The starting design is an antibody Fv that sits on a leucine-rich repeat domain-containing protein from Bacteroides, gripping it with both VH and VL. Nothing here rests on measured binding; every structure and outcome is a computed prediction.

Target sequence: METIVDKHGVEYDIKQKVLIKASPELREEYIIHQNTEIIHPFAFMDCKKIESIVLPDKLQYIGTGSFLGCSALKHIDIPDSVLQISSNTFSGCI

Starting design: VH: QVQLQESGPGLVAPSQSLSITCTVSGFSLSVYGINWVRQPPGKGLEWLGMILSRDYTMYNSALKSRLSISKDNSKSQVFLKMNSLHTDDTARYYCAREERAILDYWGQGTTLTVSS VL: DIVLTQSPASLSASVGETVTITCRASGNLFSMLAWYQQKQGKSPQLLVYYADSLADGVPSRFSGSGSGTQYSLKINSLQPEDFGSYYCQHYYQMPFTFGGGTKLEIK

Modelled complex:
Amino acid sequence: METIVDKHGVEYDIKQKVLIKASPELREEYIIHQNTEIIHPFAFMDCKKIESIVLPDKLQYIGTGSFLGCSALKHIDIPDSVLQISSNTFSGCI
Amino acid sequence: QVQLQESGPGLVAPSQSLSITCTVSGFSLSVYGINWVRQPPGKGLEWLGMILSRDYTMYNSALKSRLSISKDNSKSQVFLKMNSLHTDDTARYYCAREERAILDYWGQGTTLTVSS
Amino acid sequence: DIVLTQSPASLSASVGETVTITCRASGNLFSMLAWYQQKQGKSPQLLVYYADSLADGVPSRFSGSGSGTQYSLKINSLQPEDFGSYYCQHYYQMPFTFGGGTKLEIK
């Protein structure tokens, strides 16, 4: 598996177009890489400082528990490209 | 060195309750989750449920009414509790460390026999 | 629930052969699939995650592939220590079900 970590500590698999894991220190606004099609299960789990996440237009799947415990999250717009949102995706969000 | 060890009662009568303890070392339960998986004799693996690093629990829907998973971070222990046991619950029970939903380290498992 | 169907259920092969085990899902897994090896009398061990990524310490003769509903585990140049059972598991949605397993026997 070939992964990269961006300057905000967010890990991606570019080949598979997956956001694998975000840093729990992520804060304010994060813009997900535009080619991302999949958000991995638990990817943003307990990112308690993130307030806004911008989802890309190519996103197809939001994994189980992806935003679990994102207690500061104010906005998330689900693009029409999303085919399925897994259970417990937003548990613990405000 | 990451280690997980299950301990349980071995033999329990039907209709009784089960408690299995997973004791971990080499990592923190505040960082990693634990999944429970069982394997009846001669059969495949069945996922039972999980407890995540921040105490969120999730269960196999077929068993949810009978299962409870809890933990004590200070003791490095995770507990699987199951009530209303039947003979079909006879299996080897494993705990496994979870990172990003993937089970990278497993305990040796402990055998539960449910018999009169 | 997502059902994972493994085939074959059992397989015999000689040392040095290449074998392929398949896992078919009842719905798209988006590559949220892992493979586990269970040697007789032992705990399962992670081989592959995210469909095609080898876990640390896994020999390069193992490889995973697939996407959507069709996934495969390939073992090149089969070794005697590869005897045992192989399970796929998805982690796409609850419950995180396992396939029924494939028993690999060395001739």
């Amino acid at each position: 598996m070939e992964t990269i970590v961006d300057k905000h500590g967010v890990e991606y698999d570019i080949k598979q177009k997956v956001l694998i894991k975000a840093s729990p220190e992520l804060r304010e606004e994060y813009i997900i890489h535009q080619n991302t099609e999949i958000i991995h299960p638990f990817a943003f789990m307990d990112c308690k400082k993130i307030e806004s996440i911008v989802l890309p237009d190519k996103l197809q799947y939001i994994g189980t528990g992806s935003f679990l415990g994102c207690s500061a999250l104010k906005h998330i717009d689900i693009p029409d490209s999303v085919l399925q949102i897994s259970s417990n995706t937003f548990s613990g969000c405000i | 060195q990451v280690q997980l060890q299950e301990s349980g009662p071995g033999l329990v009568a039907p209709s009784q309750s089960l408690s299995i303890t997973c004791t971990v070392s080499g990592f923190s339960l505040s960082v990693y989750g634990i999944n429970w998986v069982r394997q009846p004799p001669g059969k495949g693996l069945e996922w039972l449920g999980m407890i995540l690093s921040r105490d969120y629990t999730m269960y196999n829907s077929a068993l949810k009414s009978r299962l409870s998973i809890s933990k004590d971070n200070s003791k490095s222990q995770v507990f699987l509790k199951m009530n209303s046991l039947h003979t079909d619950d006879t299996a080897r029970y494993y705990c496994a460390r979870e990172e990003r939903a993937i089970l990278d380290y497993w305990g040796q498992g402990t055998t539960l026999t449910v018999s009169s | 629930d997502i059902v994972l169907t493994q085939s074959p259920a059992s397989l015999s092969a000689s040392v040095g052969e290449t074998v392929t085990i398949t896992c078919r899902a009842s719905g798209n897994l988006f590559s949220m699939l892992a493979w586990y090896q269970q040697k007789q009398g032992k705990s399962p061990q992670l081989l592959v995650y995210y469909a095609d990524s080898l876990a640390d310490g896994v020999p390069s003769r193992f490889s995973g592939s697939g996407s959507g509903t069709q996934y495969s585990l390939k073992i090149n140049s089969l070794q005697p220590e590869d005897f045992g059972s192989y399970y796929c598991q998805h982690y796409y949605q609850m419950p995180f079900t396992f396939g029924g397993g494939t028993k690999l026997e060395i001739k």

Residues are numbered sequentially along each chain, not by an antibody scheme. Binder residues carry VH or VL, and unprefixed residues belong to the target.

In CDR-H2, VH M50, VH L52 and VH M58 gather around F42, with VH L52 also reaching M45. VH Y56 rests on L68, and VH R54 forms a salt bridge with D46. From CDR-H3, VH R100 lies against I20 and pairs with E11. In CDR-L1, VL F30 and VL M32 cover the surface around I38 and Y61. In CDR-L3, VL Y92 engages Y61 and Q84, while VL F96 meets T64. Each variant is compared with the parent sequence, meaning the best design up to that point.

Is the VL M94->Y variant predicted to strengthen or weaken binding to the target? It is predicted to weaken it. The methionine, in CDR-L3, only grazes T64 and S87, and with tyrosine the complex has no reliable pose. A rigid ring may be harder to accommodate than a flexible chain, but the new contacts cannot be judged. The mutation is dropped.

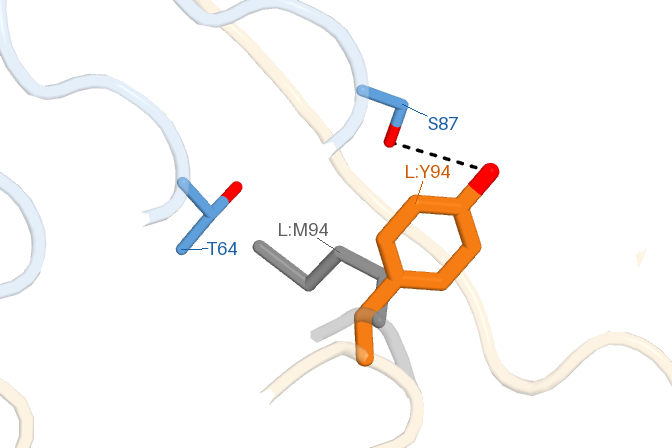
VL M94->Y beside T64 and S87, with the old side chain in gray, the new one in orange and target residues in blue. Here and below, any dashes link polar atoms that lie close in one sampled model; the text goes by what most predictions agree on, which may be fewer bonds.

Would the VH E99->G variant outcompete the parent sequence for the target? Plausibly not; their predicted binding is evenly matched. Neither glutamate nor glycine makes a lasting target contact at this CDR-H3 position, so removing the charge seems to matter little. The parent sequence stays.

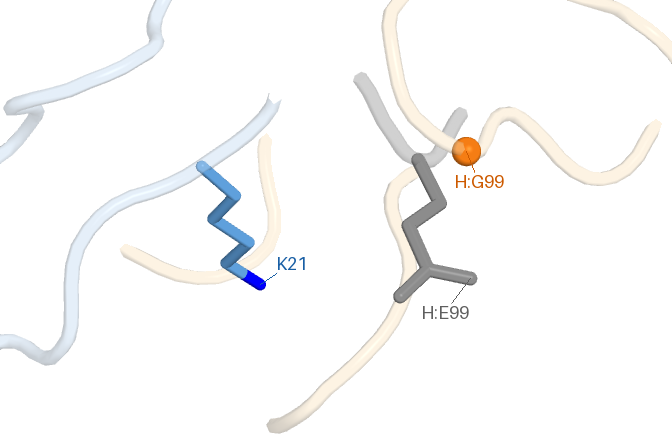
VH E99->G, shown with the target's K21.

If we introduce VL M94->L, should we expect the binder to improve? Yes, improvement is expected. Leucine brushes T64 and S87 as methionine does, and also reaches N88. Nearby, the backbone of VL Y92 gains a hydrogen bond to T64, although VL Y50 and VL Y91 stop packing against H40. Since leucine's own contacts are light, its compact, branched shape may help mainly by settling CDR-L3. This variant becomes the parent sequence.

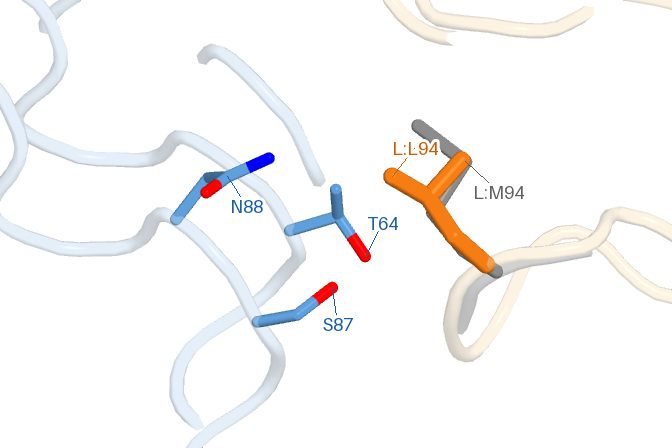
VL M94->L with T64, S87 and N88 of the target.

Is VL F30->W predicted to tighten or loosen binding? It is predicted to loosen it. In the parent sequence, this CDR-L1 phenylalanine lies against Y61 and L83. Tryptophan keeps both and adds I38 and Q60, while VL Y91 regains H40. These contacts do not explain the decline, and they show that covering more surface need not improve a design. Phenylalanine stays.

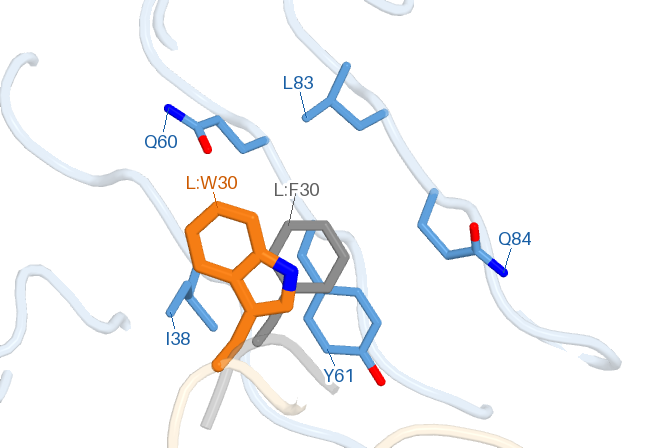
VL F30->W among the target's I38, Q60, Y61, L83 and Q84.

Would VL Y92->G beat the parent sequence for the target? Plausibly not; the two are predicted to bind about equally. Glycine gives up the tyrosine's packing on Y61 and Q84 and its hydrogen bond to Q84. However, the backbone hydrogen bonds to Y61, T64 and S86 survive, and VL Q93 takes over the bond to Q84. This suggests that the main chain does much of the work here and that the ring is dispensable. The parent sequence is unchanged.

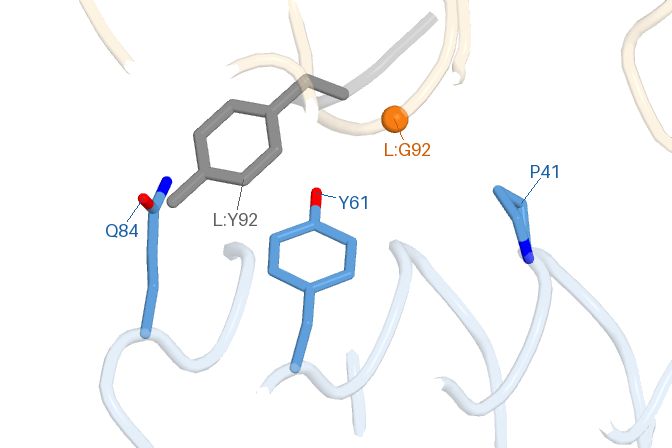
VL Y92->G near P41, Y61 and Q84 of the target.

With VH L52->Y, should we expect a better binder? No, expect a steep decline. Leucine fits against F42 and M45, a good hydrophobic match for this part of CDR-H2. Tyrosine leaves the complex without a dependable pose, perhaps because its longer ring and polar hydroxyl do not fit the same space. Leucine is kept.

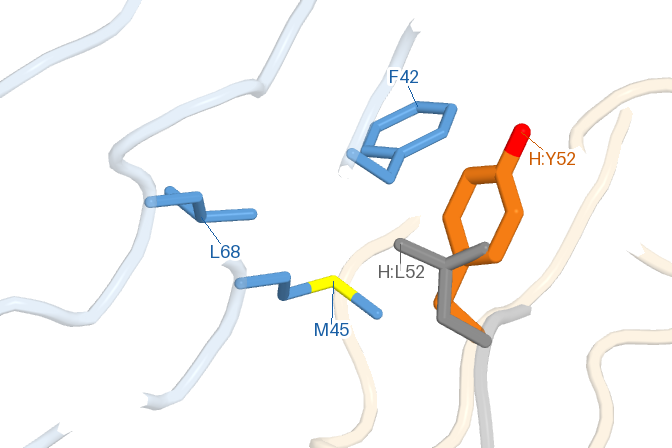
VH L52->Y with the target's F42, M45 and L68.

Is the VL F96->L variant predicted to strengthen or weaken binding? It is predicted to weaken it. The CDR-L3 phenylalanine packs against T64, whereas leucine holds no steady contact with the target. The backbone hydrogen bond from VL Y92 to T64 also disappears. Hydrophobicity alone seems insufficient, and the ring probably supplies reach and support for the loop. The mutation is set aside.

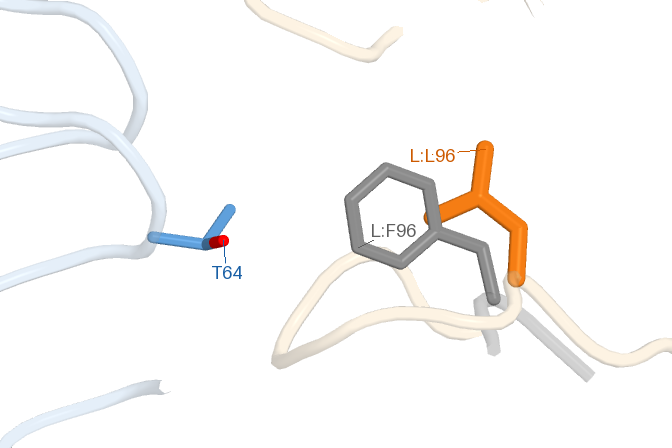
VL F96->L and the target's T64.

Would the VH Y56->L variant outcompete the parent sequence? No, it is predicted to lose. In this parent sequence, the CDR-H2 tyrosine spreads across M45, D46 and L68 and hydrogen-bonds to D46. Leucine retains only L68. A broad ring with a polar tip appears better suited to a patch that mixes hydrophobic and acidic residues. Tyrosine stays.

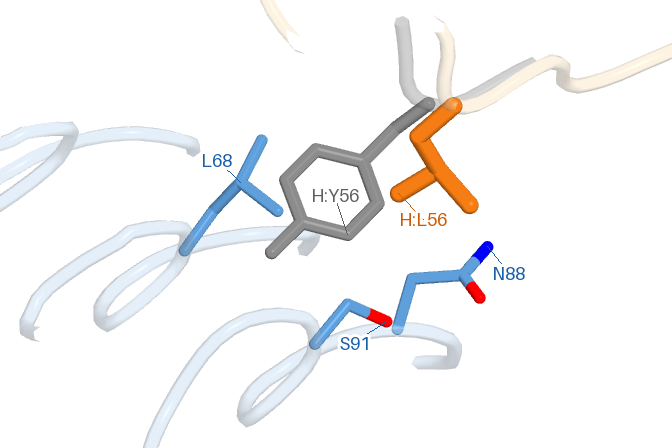
VH Y56->L with the target's L68, N88 and S91, the old binder being laid onto the new pose.

If we introduce VL Y92->E, should we expect the binder to improve? Yes, a large improvement is expected. Glutamate preserves the backbone hydrogen bonds to Y61, T64 and S86, the packing on Y61 and the hydrogen bond to Q84. It gives up packing on Q84 but adds a hydrogen bond to S86, and VL L94 now rests against S87. A carboxylate can accept hydrogen bonds from both an amide and a hydroxyl, which likely suits this polar patch better than tyrosine or glycine does. This variant is the new parent sequence.

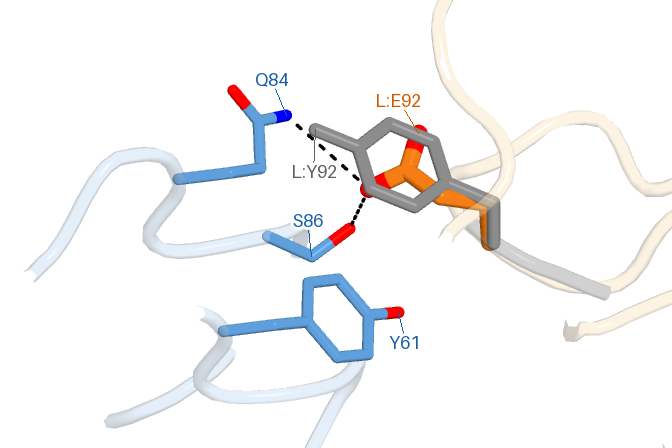
VL Y92->E beside Y61, Q84 and S86 of the target.

Is VH R100->L predicted to strengthen or weaken binding? Neither; predicted binding stays about the same. In this parent sequence, the CDR-H3 arginine lies against I20 and K21, bringing its positive charge close to the lysine's. Leucine removes that pairing of like charges and still touches K21, but loses I20. The two effects may cancel, and arginine is retained.

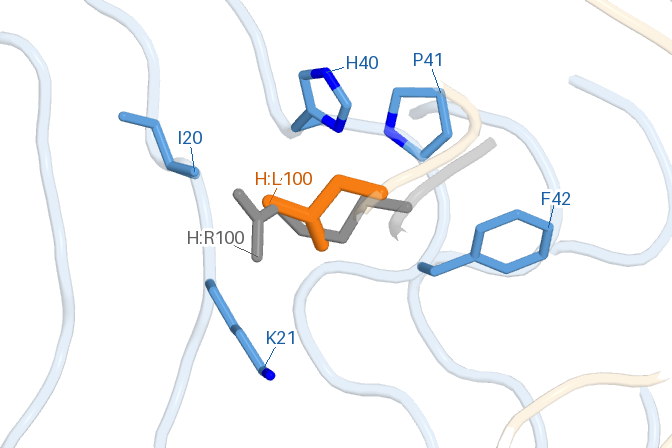
VH R100->L with the target's I20, K21, H40, P41 and F42.

Would VH Y56->L outcompete the parent sequence now that VL E92 is present? No, it is predicted to lose by a wide margin. This time tyrosine and leucine each pack only on L68, and the differences lie across the interface. VL L94 loses its packing and backbone hydrogen bond with S87 and moves onto T64, while VL S53 meets M1. The local contacts do not account for so large a drop, though the tyrosine may help position the whole Fv. It stays again.

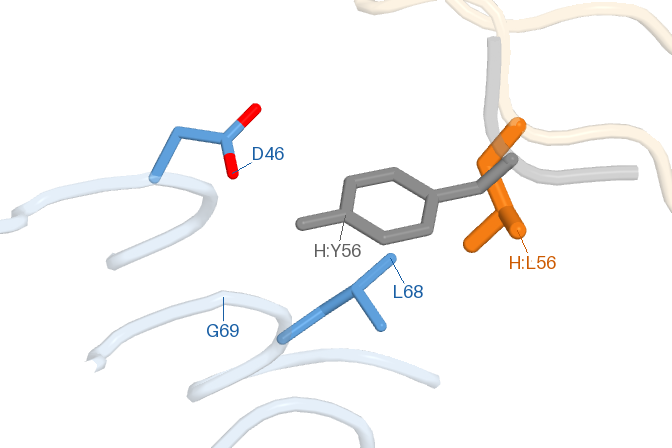
VH Y56->L near the target's D46, L68 and G69.

Should we expect VL F96->T to improve the binder? No, expect a large decline. Like leucine at this position, the small, polar threonine fails to keep the ring's contact with T64. VH M58 also comes away from F42, and a salt bridge gained between VH R100 and E11 evidently does not compensate. The result again points to a need for bulk here, and the mutation is dropped.

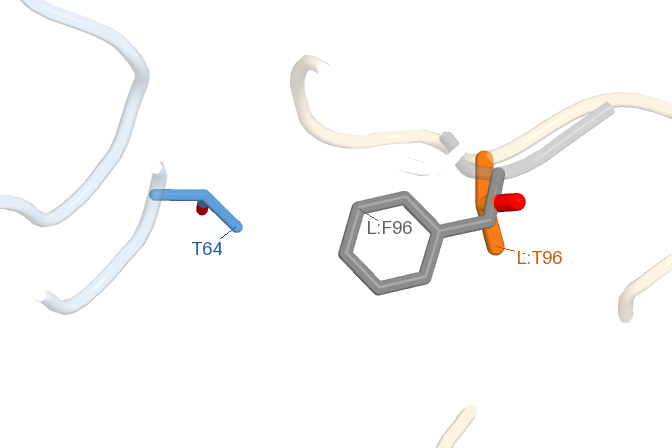
VL F96->T, drawn with T64 of the target.

Is the VH R54->G/VL D52->N/VL F96->W variant predicted to strengthen or weaken binding? It is predicted to strengthen it. In CDR-H2, glycine gives up the arginine's packing and salt bridge with D46, but also removes a positive charge near K48. In CDR-L2, asparagine only skims Q16, to which the aspartate forms a hydrogen bond. In CDR-L3, tryptophan keeps T64 and extends to F42, and VL L94 gains packing on T64. The larger ring is a plausible contributor, but no variant isolates any of these mutations, so the credit belongs to the set. All three enter the parent sequence.

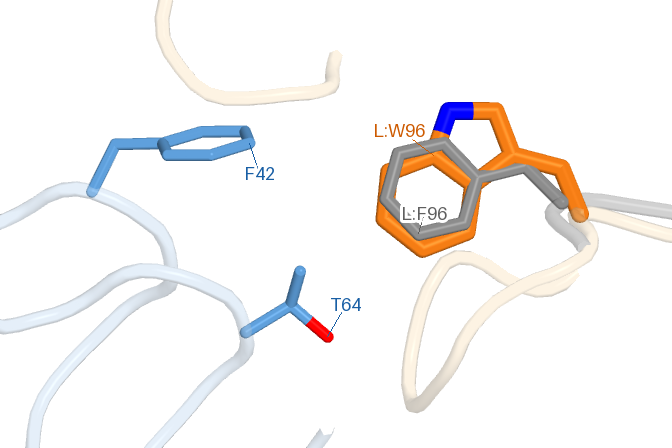
VL F96->W with the target's F42 and T64.

Would VL L94->Y beat this parent sequence for the target? No, its predicted binding falls far behind. Tyrosine matches leucine's packing on T64 and S87 and its backbone hydrogen bond to S87. The losses are in the other chain, where VH M50 leaves F42 and VH Y56 leaves M45. Together with the earlier tyrosine variant at this position, this suggests that the ring disturbs how the Fv sits on the target. Leucine remains.

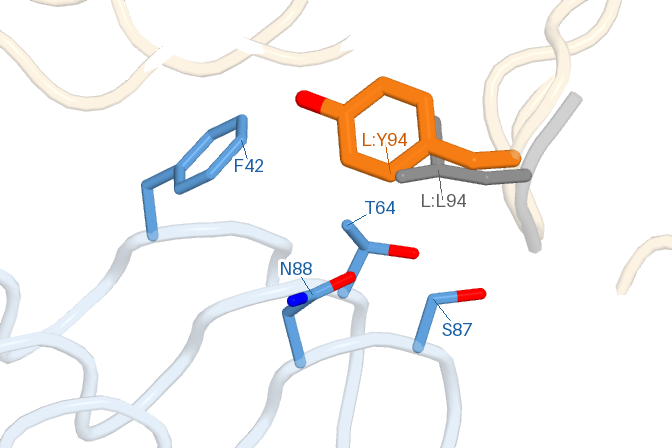
VL L94->Y among the target's F42, T64, S87 and N88.

If we introduce VH M50->Y/VL E92->F/VL Q93->L, should we expect the binder to improve? No, expect a sharp decline. The pose shifts, and VH Y50 trades the methionine's packing on F42 for hydrogen bonds to T64 and N88 and packing on N88. VL F92 lies against I38 and Y61 but loses all of the glutamate's hydrogen bonds, including those of the backbone. VL L93 packs on Y61, whereas the glutamine lightly touches T64, Q84, S86 and S87.

Elsewhere, VH L52 moves from M45 to N88, VH Y56 exchanges M45 and its bond with D46 for S91, and VH E98 meets F42. Losing the polar network in CDR-L3 probably matters, but the blame cannot be assigned to one mutation. None is carried forward.

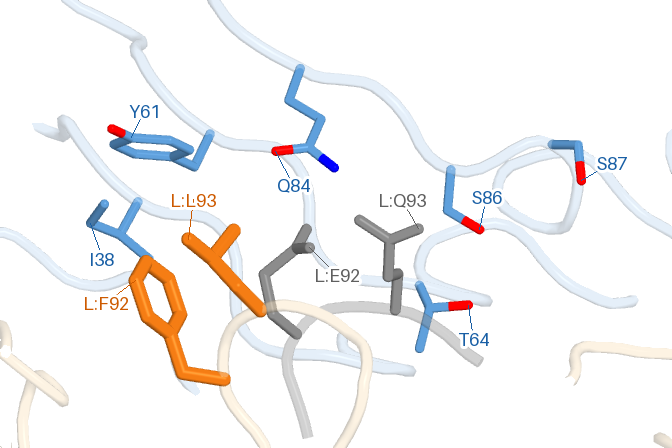
VL E92->F/VL Q93->L with the target's I38, Y61, T64, Q84, S86 and S87.

The best design overall is VH R54->G/VL D52->N/VL Y92->E/VL M94->L/VL F96->W. It is predicted to bind far better than the starting design, and its interface is modelled with confidence.

Final design: VH: QVQLQESGPGLVAPSQSLSITCTVSGFSLSVYGINWVRQPPGKGLEWLGMILSGDYTMYNSALKSRLSISKDNSKSQVFLKMNSLHTDDTARYYCAREERAILDYWGQGTTLTVSS VL: DIVLTQSPASLSASVGETVTITCRASGNLFSMLAWYQQKQGKSPQLLVYYANSLADGVPSRFSGSGSGTQYSLKINSLQPEDFGSYYCQHYEQLPWTFGGGTKLEIK

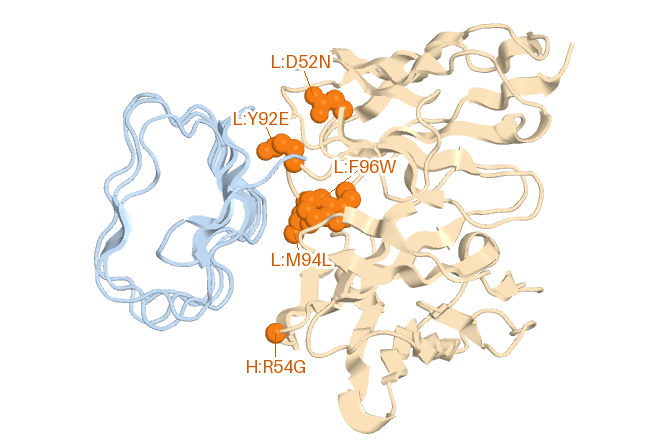
The whole final complex, with the target in pale blue, the binder in pale orange and the side chains that differ from the start as orange spheres.

For this target, the predictions favor hydrophobic packing around F42 and M45 alongside a hydrogen-bond network from CDR-L3. On the hydrophobic side, they favor keeping methionine at VH 50, leucine at VH 52 and tyrosine at VH 56, which spans M45, D46 and L68. VL 96 needs an aromatic ring that reaches T64, and the tryptophan of the best design also reaches F42. On the polar side, they favor glutamate at VL 92, with its backbone bonded to Y61, T64 and S86 and its side chain serving Q84 and S86. Leucine is preferred at VL 94, against T64 and S87, and phenylalanine at VL 30, against Y61 and L83.

The changes tried at VH 99 and VH 100 make little predicted difference, and the best design does without the salt bridge to D46. The predictions argue against tyrosine at VH 52 or VL 94, tryptophan at VL 30, leucine at VH 56, smaller side chains at VL 96, and combinations that trade the CDR-L3 hydrogen bonds for extra packing.